The binder covers a patch of two short helices and their neighbouring loops on the delta subunit of a putative bacterial 2-oxoglutarate oxidoreductase.

Target: MAEERLPVVVNEALCTACGICIKVCPKNVLELVEDLHVWTGAMCKVARSEDCIRCKFCENSCPHFAIEVVDIGLELTFKDSKGNLITKSK

Starting antibody Fv: VH: QVQLQQWGAGLLKPSETLSLTCAVYGGSFSEYFRSWIRQPPGKGLEWIGEIRPFDYTRYNPSLKSRVTISVDTSKNQFSLKLSSVTAADTAVYYCARSRFGPSGLYESNWGQGTLVTVSS VL: DVVMTQSPLSLPVTPGEPASISCRSSQSRLLGYGNSLFDWYLQKPGQSPQLLIYLVSNRASGVPDRFSGSGSGTDFTLKISRVEAEDVGVYYCMQDLPGTPTFGQGTKVEIK

Here is the predicted structure of the unmutated complex.
Amino acid sequence: MAEERLPVVVNEALCTACGICIKVCPKNVLELVEDLHVWTGAMCKVARSEDCIRCKFCENSCPHFAIEVVDIGLELTFKDSKGNLITKSK
Amino acid sequence: QVQLQQWGAGLLKPSETLSLTCAVYGGSFSEYFRSWIRQPPGKGLEWIGEIRPFDYTRYNPSLKSRVTISVDTSKNQFSLKLSSVTAADTAVYYCARSRFGPSGLYESNWGQGTLVTVSS
Amino acid sequence: DVVMTQSPLSLPVTPGEPASISCRSSQSRLLGYGNSLFDWYLQKPGQSPQLLIYLVSNRASGVPDRFSGSGSGTDFTLKISRVEAEDVGVYYCMQDLPGTPTFGQGTKVEIK
């Protein structure tokens, strides 16, 4: 069987466990998790992968470039005619 | 310059519903967290709740049963409703917007505050 | 709930001298790391709160470099290297995660 790919990948060597990505996620996909194998003692982890809308807020806000949204298709964030944010697949 | 302007009734009787509106001028709206914070006279700040991009809401657990935050994006406005008020809800109420932008730069802007008094 | 405890609650200062405000959280966010969703706000007399420091140590846009933040675990500090008359007001620390945002009780800074 093919390996299941997470919608978001975190580079443990770059992650500072600051919590920005968790704060900005509109769908509560991410959590900070204690991990004694990383230098900070914790890292950001995908907790609810099925809720991810691939909006890239986490990727775009990370000051260390430690988090990347996996592009499994062209997902784009738009404003509709009323100014609401929406995400569409191409 | 971004400005947050807020308005609503400043005097309420017990059991009424507090209703405040905040409008964002001169800046973006939908990409920000839009939040309400209150400050009882002579006391500290208490976070009430927020509405995030894509309309996800999060509320202070102590107020959750009485609070609704909503948005009208066509007007760049968001609102607070707090039901069943008592004298303990007397405070200055602030609206605010915030976000982490590119590379983690944080933006935070607050409205002017509205004193809401609940009569005894 | 995470309780944020500030000390001192009142801080009379002389312009030109340094000042320091402590904030302690009732819970550690994470083991031993200093970058947390931890902010400092200043509320000048008659004004709304304004952001000074975010992520423990980052100065917000337009904040003078005499302000600095530090800390990790449960203990955080705001320092003003040389206090100016315009720095008077009430300083609040704030944390987010775990749980929901909570503020310290405030430290009133005033000219003595």

Binder residues are marked HC (heavy chain) or LC (light chain), and unmarked residues belong to the target. Numbering runs sequentially along each chain. All structures and binding effects are computed rather than measured, so they may be mistaken.

## Mutant 1

Here is what LC S36G does to the starting design: it leaves predicted affinity about the same. Serine and glycine at this CDR-L1 position both merely graze C18. The starting design remains the current lead.

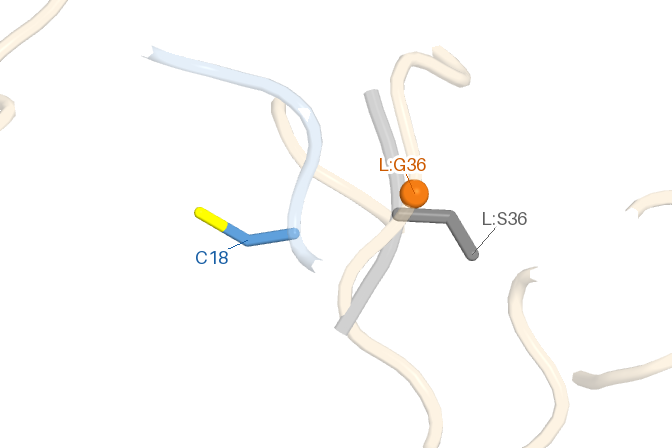
LC S36G near C18, with the old side chain gray, the new one orange and target residues blue. Each close-up shows one of several predicted models, with close polar atoms joined by dashes; the description keeps to bonds found in a majority of the models.

## Mutant 2

Introduced into the current lead, HC F33I, HC F100W, LC L55K and LC D96Y produce a large loss in predicted binding. The original residues meet one helix: both phenylalanines cover K23 and V24, HC F100 and LC L55 touch I20, and LC D96 forms a salt bridge with K23. The mutant cannot be placed reliably, so its contacts offer no explanation.

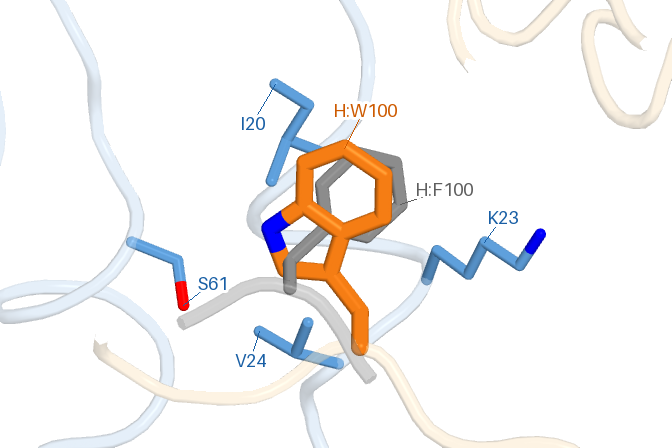
HC F100W with I20, K23, V24 and S61.

## Mutant 3

With HC R52M, predicted affinity falls. This CDR-H2 arginine hydrogen-bonds to the C25 backbone, whereas methionine only brushes P26. The binder shifts, and LC Y33 leaves T40. Methionine's side chain has no hydrogen-bond donor, which may account for the loss.

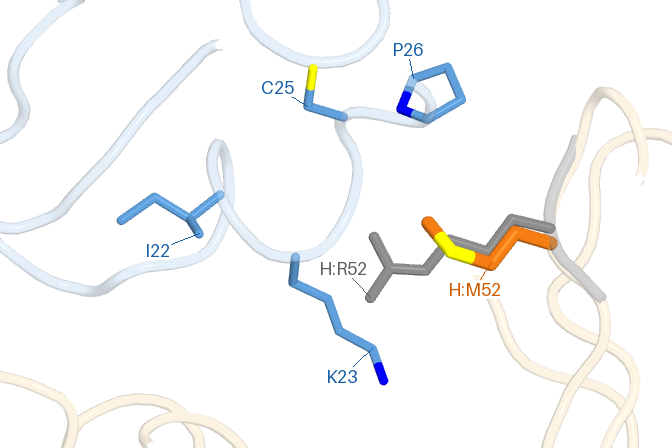
HC R52M with I22, K23, C25 and P26.

## Mutant 4

When HC F33I, HC R52K, LC Y33S and LC N35T are combined, the modelled interaction benefits, and this mutant becomes the current lead. HC K52 keeps the hydrogen bond to C25, adds bonds to the I22 and K23 backbone, and rests against P26. Its ammonium group plausibly suits the carbonyls exposed at the helix end.

The other positions give up contact. HC I33 keeps K23 but loses V24, LC S33 only skims T40 where tyrosine packed, and LC T35 loses asparagine's faint touch on T16 to C18. The lysine is a tempting explanation, but no mutant isolates it.

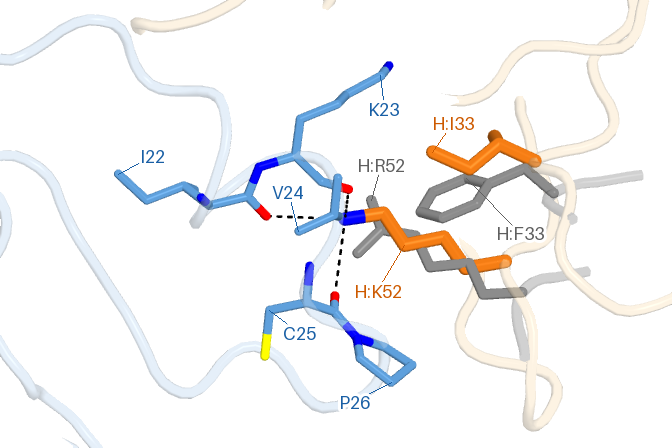
HC R52K and HC F33I with target residues I22 to P26.

## Mutant 5

Note the effect of HC I33P, HC Y56D, LC L37I and LC L55Y: predicted affinity weakens greatly. In the lead, HC I33 touches K23, HC Y56 touches N28, and both leucines meet I20. No dependable arrangement emerges for the mutant. Proline might distort CDR-H1, or tyrosine crowd I20, but these are guesses.

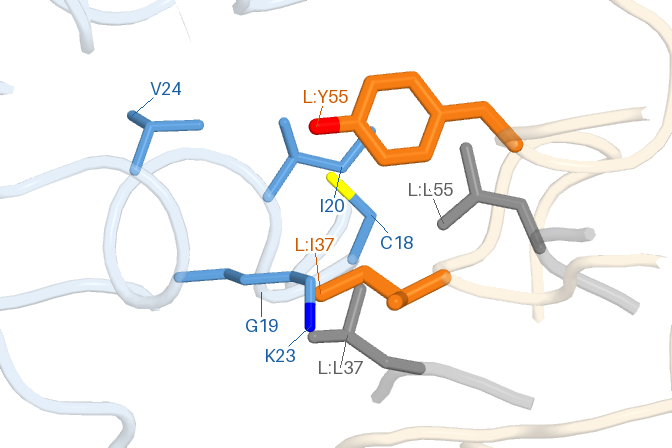
LC L37I and LC L55Y with G19, I20 and K23.

## Mutant 6

Following HC E50A, HC F100I, LC L31M and LC L55I, the binder is expected to hold the target far less tightly. Alanine cannot replace the salt bridge from HC E50 to K23. The other substitutions reshape side chains that cover the I20 helix or, for LC L31, touch L32. The new complex is too uncertain to apportion blame.

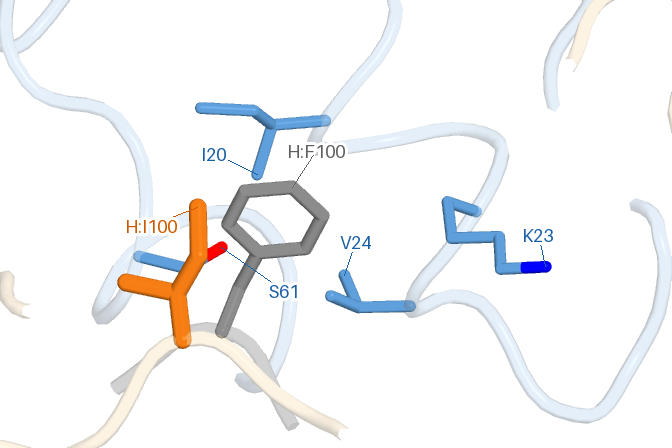
HC F100I, overlaid on the lead's pose, with I20, K23, V24 and S61.

## Mutant 7

Here is what HC G104L does: it lowers predicted affinity. This CDR-H3 glycine makes a backbone-to-backbone hydrogen bond with S61. Leucine instead packs against S61 and P63, and the binder moves, separating HC E50 from K23 and HC F100 from V24. Added bulk here seems to cost contacts elsewhere.

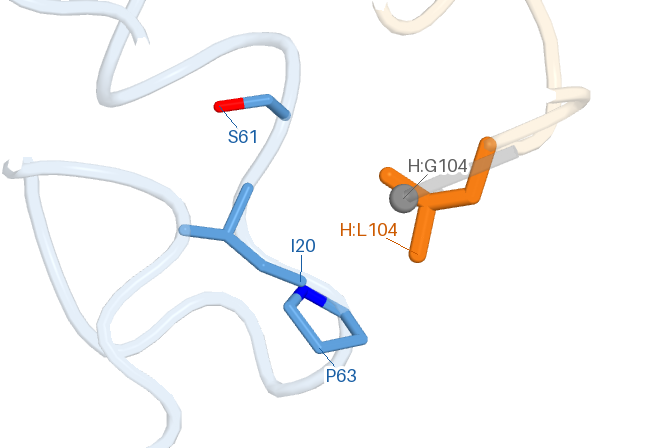
HC G104L with I20, S61 and P63.

## Mutant 8

Introduced together, HC Y56F, HC F100L, HC P102D and HC S103T produce a large loss in computed binding. HC L100 loses phenylalanine's hold on I20, K23 and V24, HC T103 loses serine's light contacts, and HC G104 no longer bonds to S61. HC F56 keeps N28 and adds P26, while position HC 102 still grazes N60. The damage probably lies in CDR-H3.

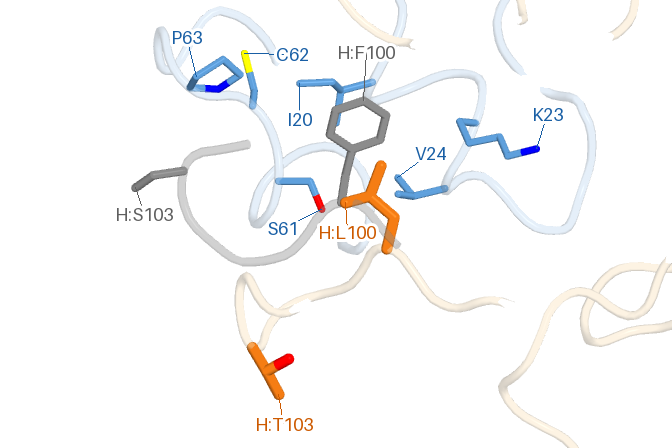
HC F100L and HC S103T with I20, K23, V24 and S61 to P63.

## Mutant 9

With HC F54G, HC S103D, LC S36N and LC L37F, predicted affinity falls steeply. Glycine removes the ring that covers P26 and I53, and aspartate puts a charge near N60 to P63. Both LC substitutions enlarge residues lying against the stretch from C18 to K23. Without a trustworthy model of the complex, the cause stays open.

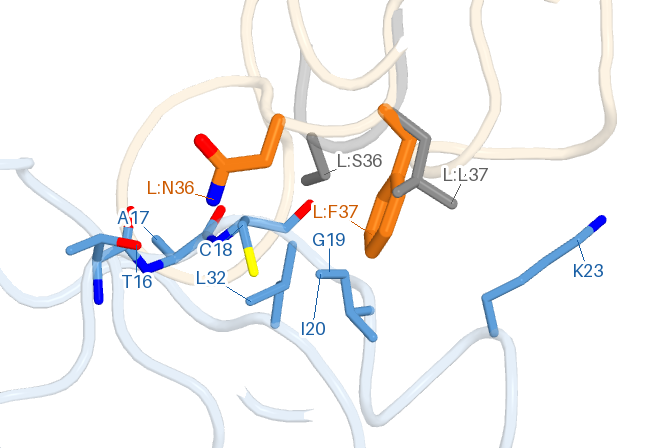
LC L37F and LC S36N, overlaid on the lead's pose, with C18, G19, I20 and K23.

## Mutant 10

The modelled interaction between the target and the HC F100M mutant suffers. Methionine keeps I20 but trades K23 and V24 for S61. The binder shifts, gaining some packing elsewhere while losing the HC E50 salt bridge, the HC K52 bond to I22 and the HC Y56 contact with N28. A flat, rigid ring apparently seats this helix better than a flexible chain does.

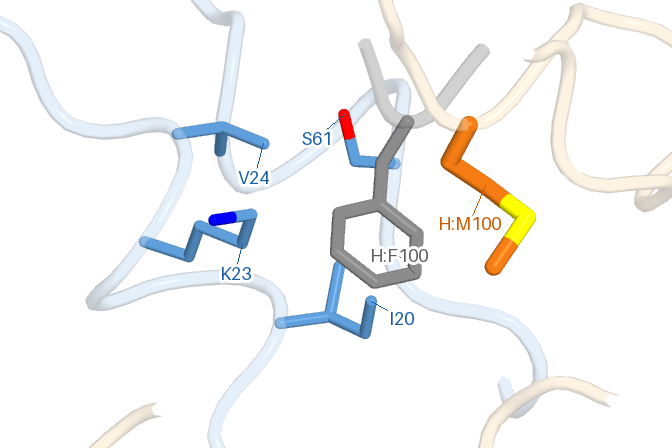
HC F100M with I20, K23, V24 and S61.

## Mutant 11

Note what HC I33S, HC P102R, LC R29F and LC S33K do: they weaken predicted affinity. HC S33 loses isoleucine's packing on K23, and HC K52 loses its bond to I22. The new arginine and lysine, like their predecessors, hardly reach the target. Fresh packing of LC F29 on L32 and HC F54 on F57 seems insufficient to compensate.

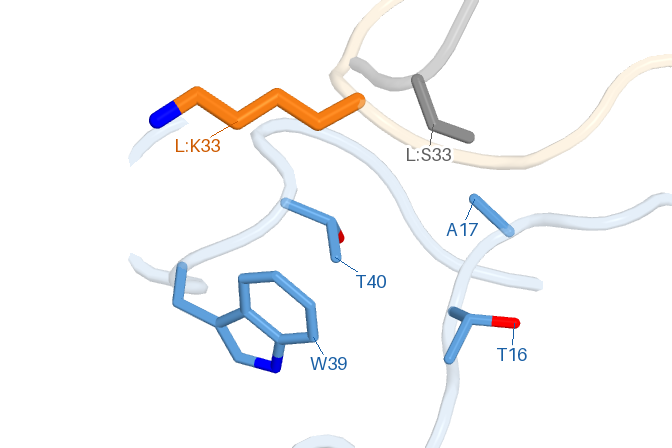
LC S33K with T16, A17, W39 and T40.

## Mutant 12

Following LC L37E, the binder is predicted to bind less tightly. Leucine lies against G19, I20 and K23. Glutamate instead forms a salt bridge with K23, while HC E50 loses its own. The mutant appears to sacrifice nonpolar packing merely to exchange one ion pair for another.

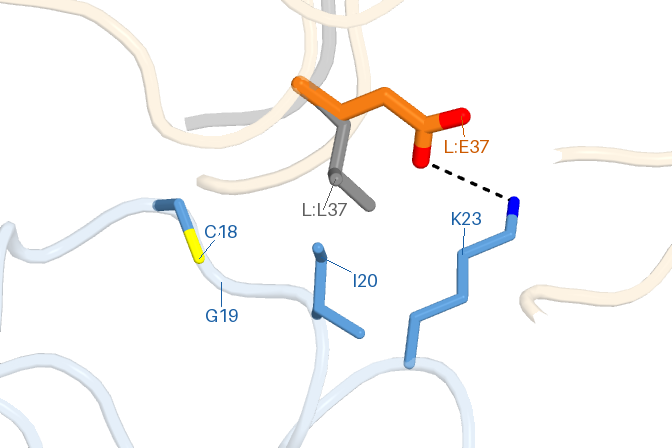
LC L37E with C18, G19, I20 and K23.

## Mutant 13

Here is what LC S36G does to the current lead: it raises predicted affinity, and it is carried forward. Serine packs against C18 and glycine only grazes it, but neighbouring LC T35 now settles onto T16 and C18. Glycine may give the loop freedom to fit. The same substitution was about neutral in the starting design, so its value seems to depend on the intervening changes, perhaps LC N35T.

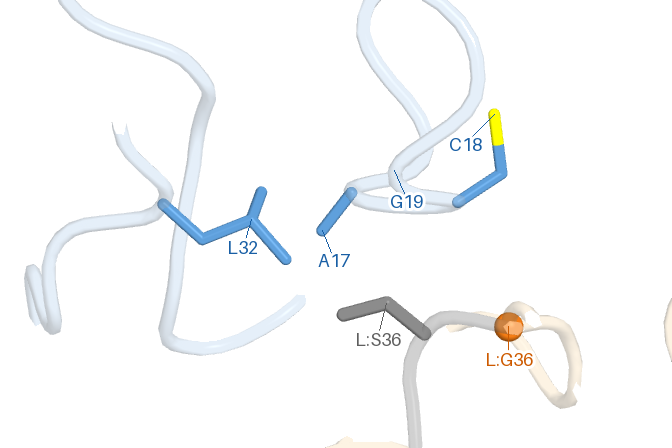
LC S36G with A17, C18, G19 and L32.

## Mutant 14

Introduced into the new lead, HC K52F, LC G32S, LC S33Q and LC L55F produce a large loss in predicted binding. HC F52 still touches P26 but cannot donate lysine's hydrogen bonds. LC Q33 keeps T40 but lacks the bond serine now makes to the T16 backbone, and LC F55 meets C18 instead of I20. Position LC 32 still skims T40. Lost hydrogen bonding is a likely contributor.

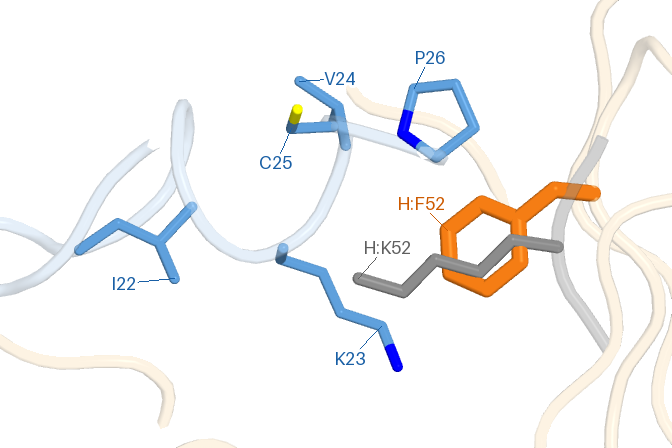
HC K52F with target residues I22 to P26.

## Mutant 15

With HC Y56F, HC F100L, HC S103T and HC G104T, computed affinity falls sharply. HC F56 lacks the hydroxyl and loses tyrosine's hydrogen bond to N28. HC L100 keeps V24 and bonds to S61 through its backbone, but leaves I20 and K23. Neither threonine holds a steady contact, so glycine's bond to S61 disappears. Disruption of CDR-H3 is again a plausible cause.

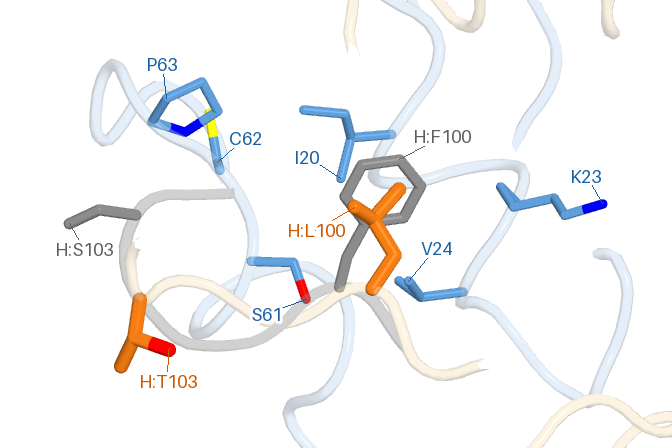
HC F100L and HC S103T with I20, K23, V24 and S61 to P63.

## What the target wants

The best design is mutant 13, carrying HC F33I, HC R52K, LC Y33S, LC N35T and LC S36G. It is predicted to bind far better than the start, with moderate confidence in its interface.

Final design: VH: QVQLQQWGAGLLKPSETLSLTCAVYGGSFSEYIRSWIRQPPGKGLEWIGEIKPFDYTRYNPSLKSRVTISVDTSKNQFSLKLSSVTAADTAVYYCARSRFGPSGLYESNWGQGTLVTVSS VL: DVVMTQSPLSLPVTPGEPASISCRSSQSRLLGSGTGLFDWYLQKPGQSPQLLIYLVSNRASGVPDRFSGSGSGTDFTLKISRVEAEDVGVYYCMQDLPGTPTFGQGTKVEIK

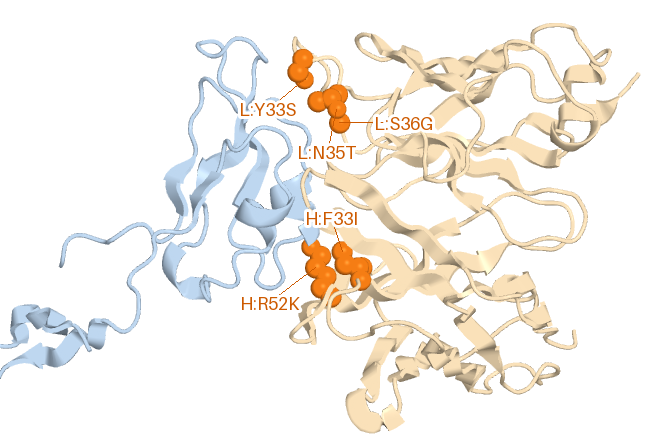
The final complex, with the target pale blue, the binder pale orange and substituted side chains as orange spheres.

The predictions favor a binder built around the helix spanning I20 to V24. Phenylalanine at HC 100 and leucines at LC 37 and LC 55 cover its nonpolar surface, while the acids HC E50 and LC D96 pair with K23. A donor at HC 52, lysine in the best design, meets the backbone at the helix end, and the aromatics HC F54 and HC Y56 cover P26.

Glycine is favored at HC 104 and, given suitable surroundings, at LC 36. Single substitutions argue against bulk at HC 104, methionine at HC 52 or HC 100, and a competing acid at LC 37. The other preferences are less certain, because they rest on modelled contacts and combined substitutions.